The binder covers a surface of an archaeal DUF2551 domain-containing protein where helices and loops meet, mixing hydrophobic side chains with charged and polar ones.

Target sequence: MEPLRLRIKRRLEVYLELDIDGIRKFVINILLELKKVTVDMLYREINKKFKVSYSAVASTLGYIHSKLGILHAFKESYKTPTVYSLKEEYVDLIKSALVNKKPISIS

The starting binder is a nanobody: EVQLVESGGGLVQPGGSLRLSCAASGGDFSFNLVGWFRQAPGKEREFVAAIKVSKGLTAYADSVKGRFTISADNSKNTAYLQMNSLKPEDTAVYYCAKFSELNYADWGQGTLVTVSS

This is the structural model for those sequences.
């Protein structure tokens, strides 16, 4: 496995190991289901199930893009919203991590 | 900004007990979802226990069930981890975390627990 790909795999595992009640898993599943997503779109989808602020969603999407390194970001102009999409080369790693890493369930 | 300070770590014999505390202070504070995690040398950080404070709901790692008890006192903005029947395998730095929106975690600096004869 390439060094970068191994590093991405490890980042995904750490991200999902700290998941309380599956909210991180839920966010990643939305990204898998949507071809392209903006902060506004992710905010609406998350709020169908979890009550969260717009700023928290923006920060989360930025983190997944910058720190996990699994998103492409595209901006048509400085006045339009950034559009994010999953990097195709990592979709298999993402799906594997979702199966292998279980959220912490509090009940 | 929230600051978390763990305390109560130390050296203890196998079979002994310790109580860890996690005191929260600072800015806008909501003490509603708190967890304890631990990291042994050369190992990944692992989940120990968590509590949804308002509902009194708890979860424990299988390795600590029946030995550890998490609790919280909202009037003191403090969470506790009572650790009984300690084993050498429990030796680690113990971290508390406060979780907010989308599982954003504020972490403490950790407190060392050493279980050795």
């Amino acid at each position: 496995m390439e060094p970068l790909r191994l590093r991405i795999k490890r980042r995904l595992e750490v991200y999902l190991e700290l998941d309380i009640d599956g909210i991180r898993k839920f966010v990643i599943n939305i990204l898998l289901e949507l071809k392209k997503v903006t902060v506004d779109m992710l905010y609406r989808e998350i709020n169908k199930k979890f009550k969260v602020s717009y700023s928290a969603v923006a920060s989360t999407l930025g983190y997944i893009h910058s720190k996990l390194g699994i998103l492409h970001a595209f901006k048509e102009s400085y006045k339009t919203p950034t559009v994010y999409s999953l990097k195709e080369e990592y979709v298999d790693l993402i799906k594997s991590a979702l199966v292998n890493k279980k959220p912490i369930s509090i009940s | 900004e929230v600051q978390l300070v763990e305390s109560g770590g130390g050296l203890v014999q196998p079979g002994g007990s310790l109580r860890l505390s996690c005191a929260a202070s600072g800015g806008d504070f909501s003490f509603n979802l708190v967890g304890w995690f631990r990291q042994a040398p050369g190992k990944e950080r692992e989940f120990v226990a968590a509590i949804k404070v308002s509902k009194g709901l708890t979860a424990y790692a299988d390795s600590v069930k029946g030995r550890f008890t998490i609790s919280a006192d909202n009037s003191k903005n403090t969470a506790y981890l009572q650790m009984n029947s300690l084993k050498p395998e429990d030796t680690a730095v113990y971290y508390c975390a406060k979780f907010s929106e989308l599982n954003y975690a504020d972490w403490g600096q950790g407190t060392l627990v050493t279980v050795s004869s």

Structures and outcomes here all come from computer prediction, with no assay behind them. Each design is compared with the template, the best design so far. Mutations are always in the nanobody, and numbering is sequential along each chain rather than by an antibody scheme.

## Design 1

Problem: What happens with serine in place of Leu33 and glutamate in place of Leu57?

Solution: Computed binding goes down, and the template stays. Leu33 in CDR1 rests against target Ile20, while Leu57 in CDR2 only grazes target Ile106 and Ser107. Polar replacements may suit these isoleucines poorly, but the new complex is too uncertain to tell.

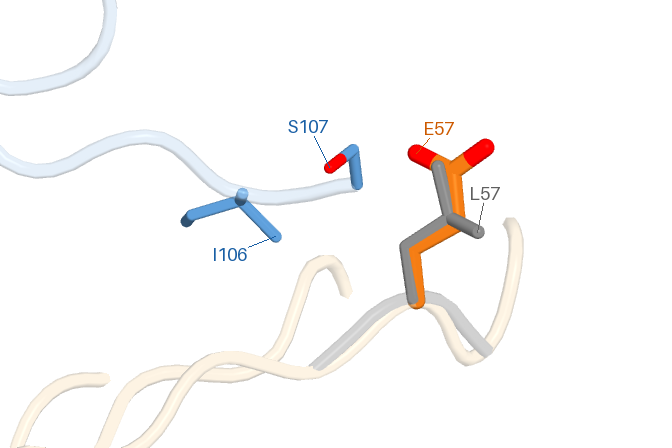
Glutamate in place of Leu57 near target Ile106 and Ser107, with the old side chain gray, the new one orange and target residues blue. These views use one predicted model apiece and draw its polar contacts as dashes; the text follows the consensus of the predictions, so the two can differ.

## Design 2

Problem: How does phenylalanine in place of both Leu57 and Glu101 fare?

Solution: It is strongly disfavored by the calculation. Glu101 in CDR3 lies against target Val52, Ser53 and Ala56 and hydrogen-bonds to the serine's side chain and backbone. A phenyl ring cannot supply those bonds, which may contribute. No reliable placement emerges.

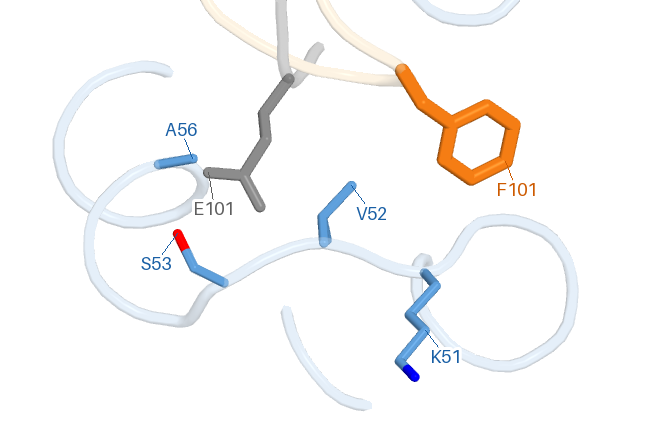
Phenylalanine in place of Glu101, beside target Val52, Ser53 and Ala56.

## Design 3

Problem: What follows from methionine in place of Leu33, valine in place of Thr58 and threonine in place of Leu102?

Solution: A much weaker binder is expected, with no dependable pose. Thr58 hardly reaches the target, but Leu102 in CDR3 nestles among target Ile23, Ile46, Val52, Ala56 and Val57. Shorter, more polar threonine probably fills this hydrophobic pocket poorly, though the other mutations may share the blame.

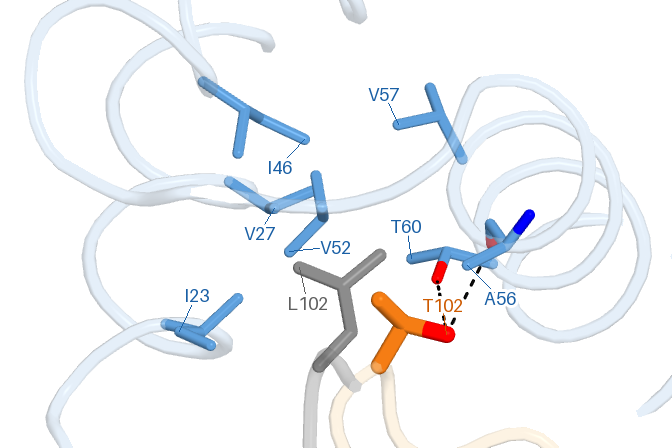
Threonine in place of Leu102, among target Ile23, Ile46, Val52 and Val57.

## Design 4

Problem: What is the effect of serine in place of Lys52 and glycine in place of Glu101?

Solution: The pair is predicted to be very damaging. Lys52 in CDR2 forms a salt bridge with target Asp21 and leans on target Ile106. Serine lacks its charge and reach, and glycine has no side chain for target Ser53. Either loss could explain why the binder finds no clear position.

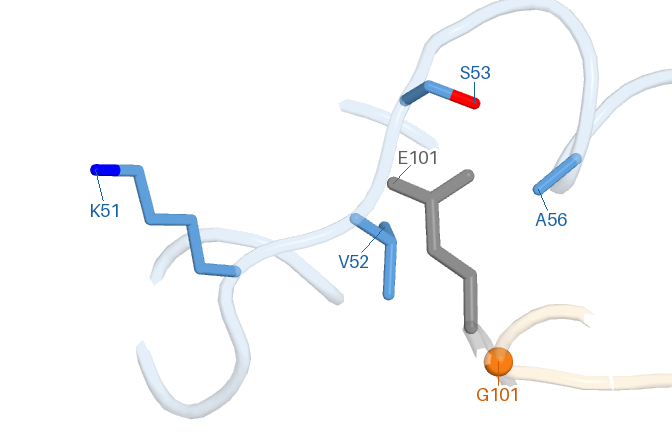
Glycine in place of Glu101, beside target Val52, Ser53 and Ala56.

## Design 5

Problem: What comes of arginine in place of both Lys52 and Asn103, with glycine in place of Ala59?

Solution: The design underperforms badly in silico, and its placement is uncertain. Asn103 in CDR3 fits against target Ile20 and Arg24, hydrogen-bonding to both. Arginine may crowd this spot and repel target Arg24. Position 52 keeps its charge, but position 59 loses the methyl that meets target Ile106.

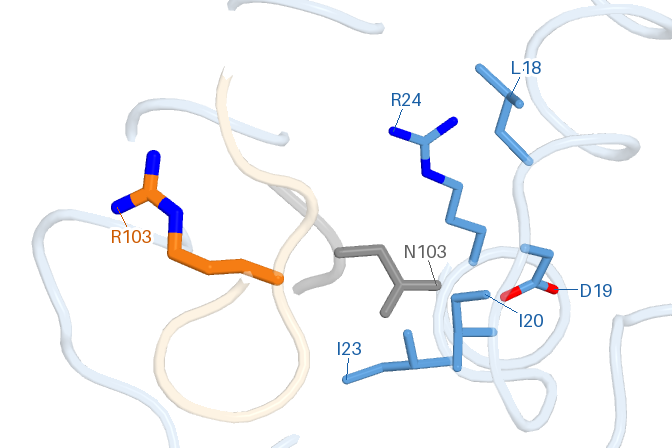
Arginine in place of Asn103, near target Asp19, Ile20 and Arg24.

## Design 6

Problem: How does the binder respond to glycine in place of both Glu101 and Asn103?

Solution: Computed binding falls sharply, leaving no trustworthy complex. The side chains that bond to target Ser53 and the backbone of target Ile20 are gone. Two glycines may also loosen the loop that presents the binder's Leu102.

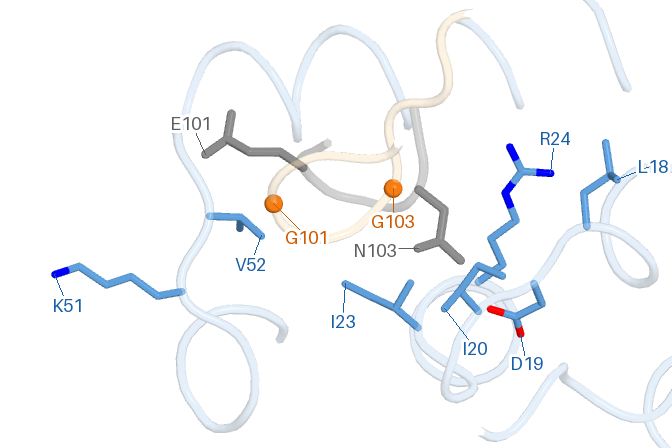
Glycine in place of Glu101 and Asn103, near target Ile20, Arg24 and Val52.

## Design 7

Problem: What about valine in place of Ala50, isoleucine in place of Leu57 and threonine in place of Asn103?

Solution: The calculation heavily disfavors them and leaves the pose unresolved. Ala50 in CDR2 already abuts target Ile106, so valine may be too large. Threonine, although polar, may not reach the backbone of target Ile20 as asparagine does.

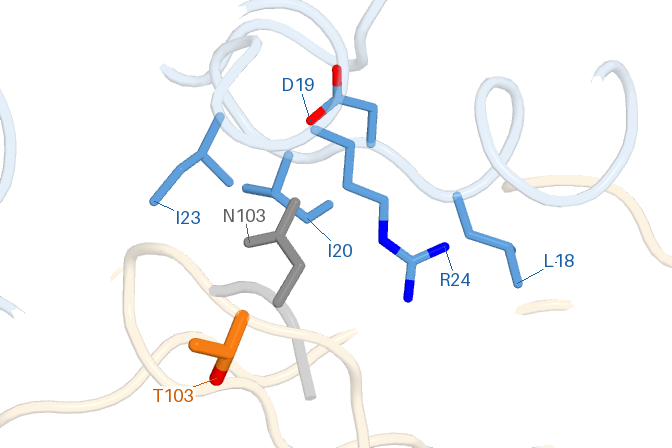
Threonine in place of Asn103, near target Ile20 and Arg24.

## Design 8

Problem: What results from serine in place of Thr58 and alanine in place of Asn103?

Solution: This is expected to be a far weaker binder, without a well-defined complex. Thr58 only brushes target Ile106, so the likelier cause is losing the Asn103 amide and its bond to target Ile20. The template is still the starting design.

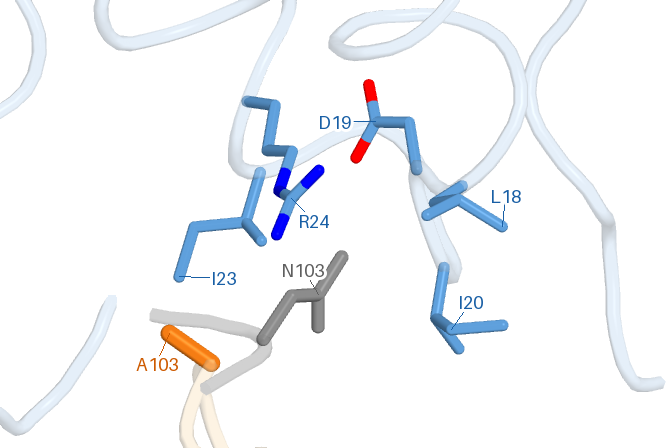
Alanine in place of Asn103, near target Ile20 and Arg24.

## Design 9

Problem: What happens with glutamine in place of both Leu33 and Glu101, and valine in place of Leu102?

Solution: Computed binding drops steeply, and no convincing pose remains. Glutamine can still form hydrogen bonds at 101, but at 33 it offers a polar group to target Ile20. Valine may be too short for the pocket by target Val52 and Val57. These effects cannot be separated.

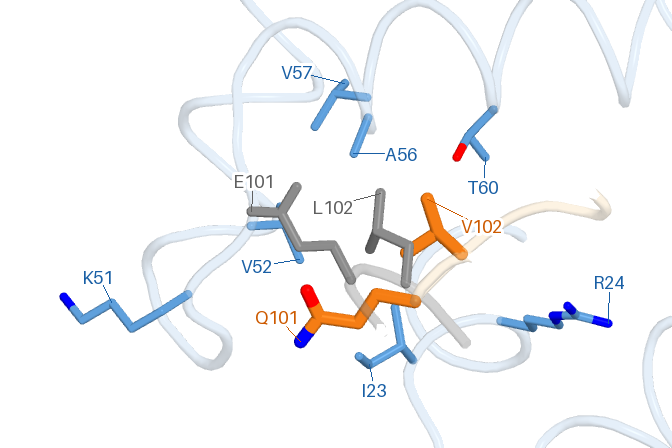
Valine in place of Leu102 and glutamine in place of Glu101, near target Ile23, Val52 and Val57.

## Design 10

Problem: What is the effect of phenylalanine in place of Leu33 and leucine in place of Ile51?

Solution: The design far outperforms the template in silico and replaces it. Phe33 spans target Ile20 and Ile106, where leucine reached only Ile20. Position 51 in CDR2 goes from no steady contact to grazing target Ile106.

The binder also shifts. Its framework Phe37 meets target Glu17, with which Arg45 forms a salt bridge, and Phe99 reaches target Leu18. Lys52 leaves target Asp21, and Glu101 leaves target Val52. Broader hydrophobic contact may help, but neither mutation can be credited alone.

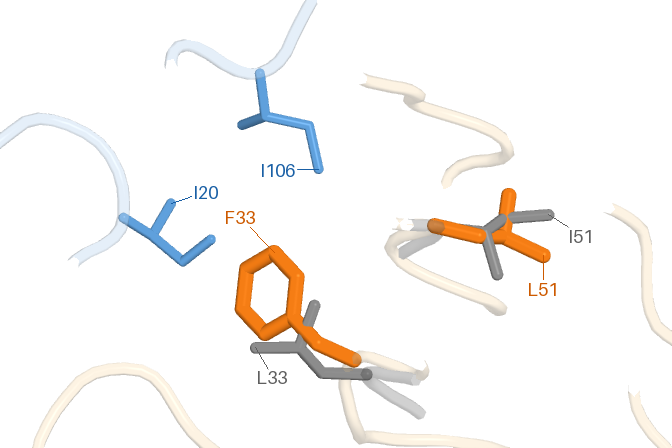
Phenylalanine in place of Leu33 and leucine in place of Ile51, with target Ile20 and Ile106.

## Design 11

Problem: How does isoleucine in place of both Leu57 and Thr58 fare?

Solution: It is predicted to be highly damaging, with the pose in doubt. In this template, Leu57 lies against target Ile106 and Ser107, and Thr58 bonds backbone to backbone with the serine. Isoleucine could keep such contacts, so they do not readily explain the loss.

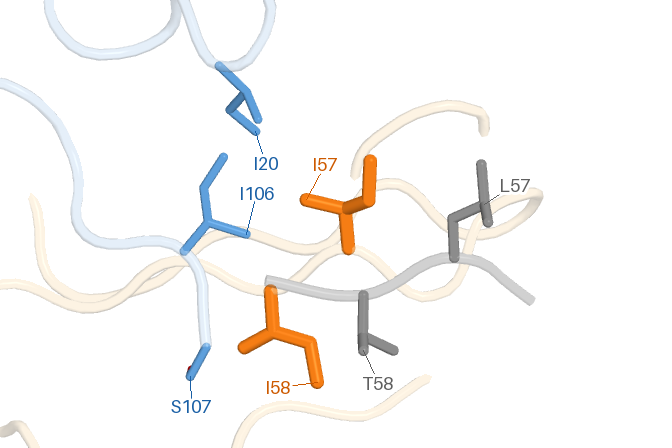
Isoleucine in place of Leu57 and Thr58, near target Ile106 and Ser107.

## Design 12

Problem: What follows from tyrosine in place of Lys52, histidine in place of Leu102 and proline in place of Tyr104?

Solution: The design underperforms severely in silico and cannot be placed reliably. Lys52 now has little contact to lose, but Leu102 sits among target Ile23, Val52, Ala56 and Thr60, and Tyr104 in CDR3 rests on target Tyr63. Histidine may be too polar, and proline may distort the loop.

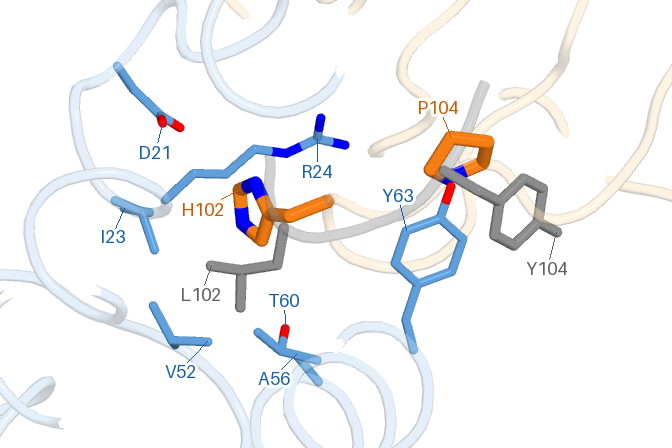
Histidine in place of Leu102 and proline in place of Tyr104, near target Ile23, Thr60 and Tyr63.

## Design 13

Problem: What comes of phenylalanine in place of Leu102 and arginine in place of Asn103?

Solution: The calculation strongly disfavors the pair and settles on no clear arrangement. Phenylalanine keeps the hydrophobicity but may not match leucine's shape. Asn103 here hydrogen-bonds to target Thr60 and, through its backbone, target Arg24, a setting that a long positive side chain may disrupt.

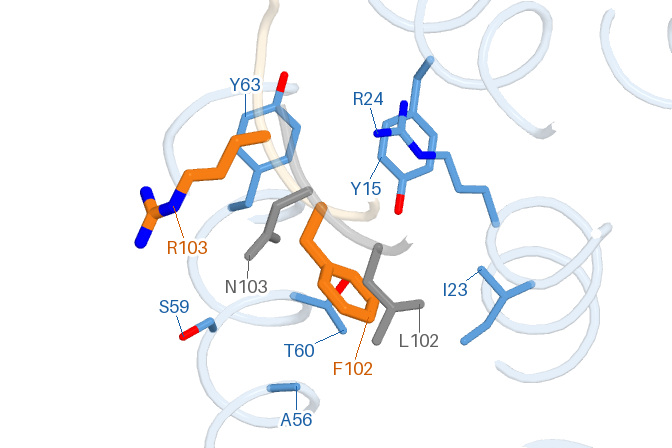
Phenylalanine in place of Leu102 and arginine in place of Asn103, near target Ile23, Arg24 and Thr60.

## Design 14

Problem: What about aspartate in place of Leu102 and glutamate in place of Asn103?

Solution: A much weaker binder is expected, and its pose is unclear. Target Arg24 might attract an acid, but burying aspartate beside target Ile23 and Val52 probably costs too much in lost hydration.

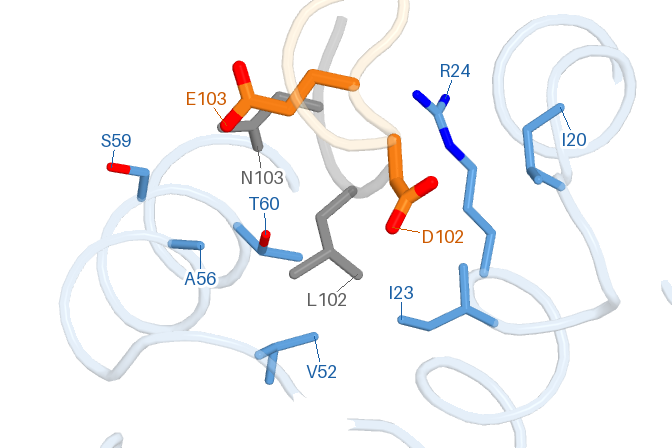
Aspartate in place of Leu102 and glutamate in place of Asn103, near target Ile23, Arg24 and Val52.

## Design 15

Problem: What results from isoleucine in place of Phe33, glutamine in place of Glu101 and leucine in place of Tyr104?

Solution: Computed binding goes up, and this becomes the template, keeping Leu51. Ile33 holds target Ile20 but gives up target Ile106. Where Glu101 met target Ile23 and Arg24, Gln101 lies against target Val52 and Ala56 and bonds to the side chain and backbone of target Ser53. Position 104 trades target Tyr63 for Ala56 and Ser59.

The binder moves off target Glu17, and Leu57 loosens from target Ile106. Phe37 regains target Ile104, Ala50 regains target Ile106, and Lys52 again pairs with target Asp21. The smaller Leu104 may help CDR3 seat against the helix, though the gain belongs to all three mutations together. Glutamine at 101 also appears in design 9, so its company seems to matter.

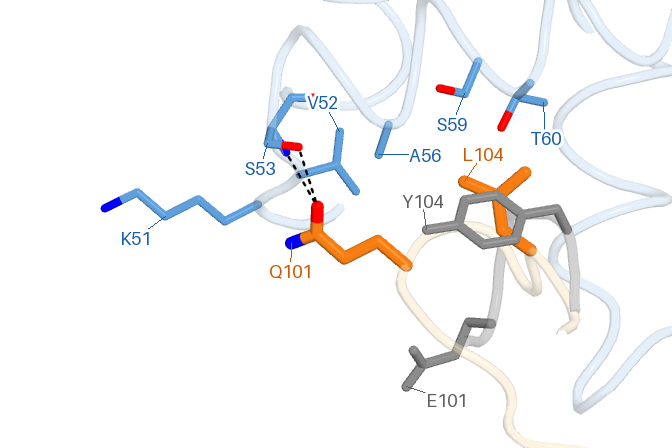
Glutamine in place of Glu101 and leucine in place of Tyr104, near target Ser53, Ala56 and Ser59.

## Design 16

Problem: What happens with tryptophan in place of both Ile33 and Leu102, and tyrosine in place of Lys52?

Solution: The combination is predicted to be very damaging. Trp33 reaches both target Ile20 and Ile106, but Tyr52 makes no steady contact, forfeiting the salt bridge to target Asp21. Trp102 gains target Ile23 and a backbone bond to target Arg24, yet loses target Ile46, Phe50 and Val57, suggesting it is too bulky to sit deeply. The binder slides back to target Glu17 and off target Ile104.

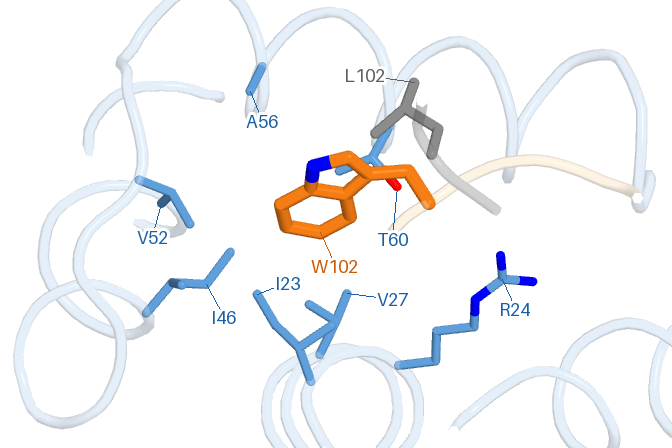
Tryptophan in place of Leu102, near target Ile23, Ile46 and Val52.

## Design 17

Problem: How do methionine in place of Leu51, tryptophan in place of Leu57 and arginine in place of Asn103 fare?

Solution: They underperform by a wide margin in silico, giving no credible pose. Both leucines only skim the target, whereas Asn103 now bonds to target Asp19 as well as Ile20 and Arg24. As in designs 5 and 13, arginine may not fit.

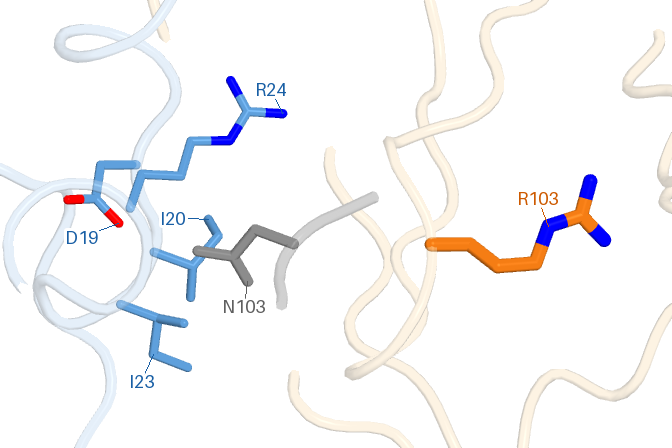
Arginine in place of Asn103, near target Asp19, Ile20 and Arg24.

## Design 18

Problem: What follows from proline in place of Lys52, aspartate in place of Asn103 and asparagine in place of Leu104?

Solution: Computed binding goes far down, and the template stays. Pro52 loses target Asp21 and Ile106. Asp103 keeps only its backbone bond to target Arg24, perhaps because it lacks the amide's hydrogen-bond donor. Asn104 leaves target Ala56 and Ser59 to bond with target Tyr63. The binder again shifts to target Glu17, so that contact alone does not signal improvement.

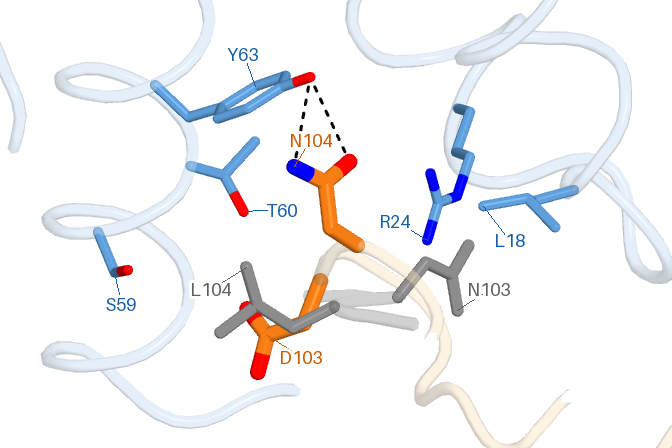
Aspartate in place of Asn103 and asparagine in place of Leu104, near target Arg24, Ser59 and Tyr63.

## What the target asks of a binder

Design 15 is the best overall, with a confidently modelled interface and much stronger predicted binding than the start. It carries isoleucine in place of Leu33, leucine in place of Ile51, glutamine in place of Glu101 and leucine in place of Tyr104.

Final sequence: EVQLVESGGGLVQPGGSLRLSCAASGGDFSFNIVGWFRQAPGKEREFVAALKVSKGLTAYADSVKGRFTISADNSKNTAYLQMNSLKPEDTAVYYCAKFSQLNLADWGQGTLVTVSS

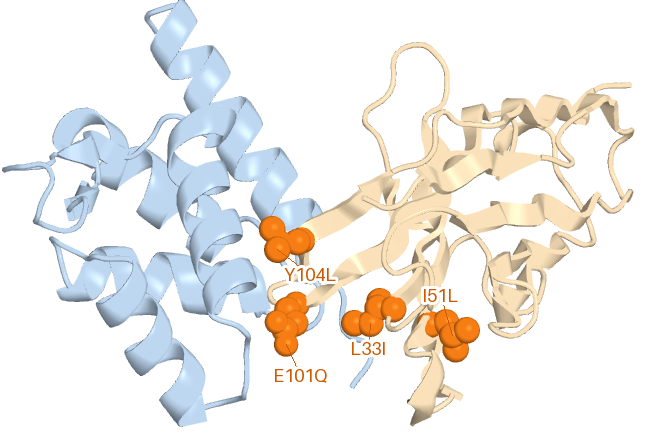
The final complex, with the target pale blue, the binder pale orange and the side chains that differ from the start as orange spheres.

The predictions favor a CDR3 with leucine at 102, filling the pocket of target Ile46, Phe50, Val52, Ala56, Val57 and Thr60. Amides flank it: Gln101 bonds to target Ser53, and Asn103 to target Asp19, Ile20 and Arg24. Leu104 covers target Ala56 and Ser59.

Elsewhere, the favored design offers hydrophobic side chains: Ile33 and Phe99 for target Ile20, Phe37 and Trp107 for target Leu18, Phe37 and Phe47 for target Ile104, and small alanines at 50 and 59 for target Ile106. Lys52 pairs with target Asp21, and Glu44 with target Arg10.

The calculations argue against polar residues at 33, glycine or phenylalanine at 101, and above all replacing Leu102 or Asn103. Every design that changes Lys52 or Leu57 also underperforms in silico. Because the mutations always come in groups, these preferences remain inferences.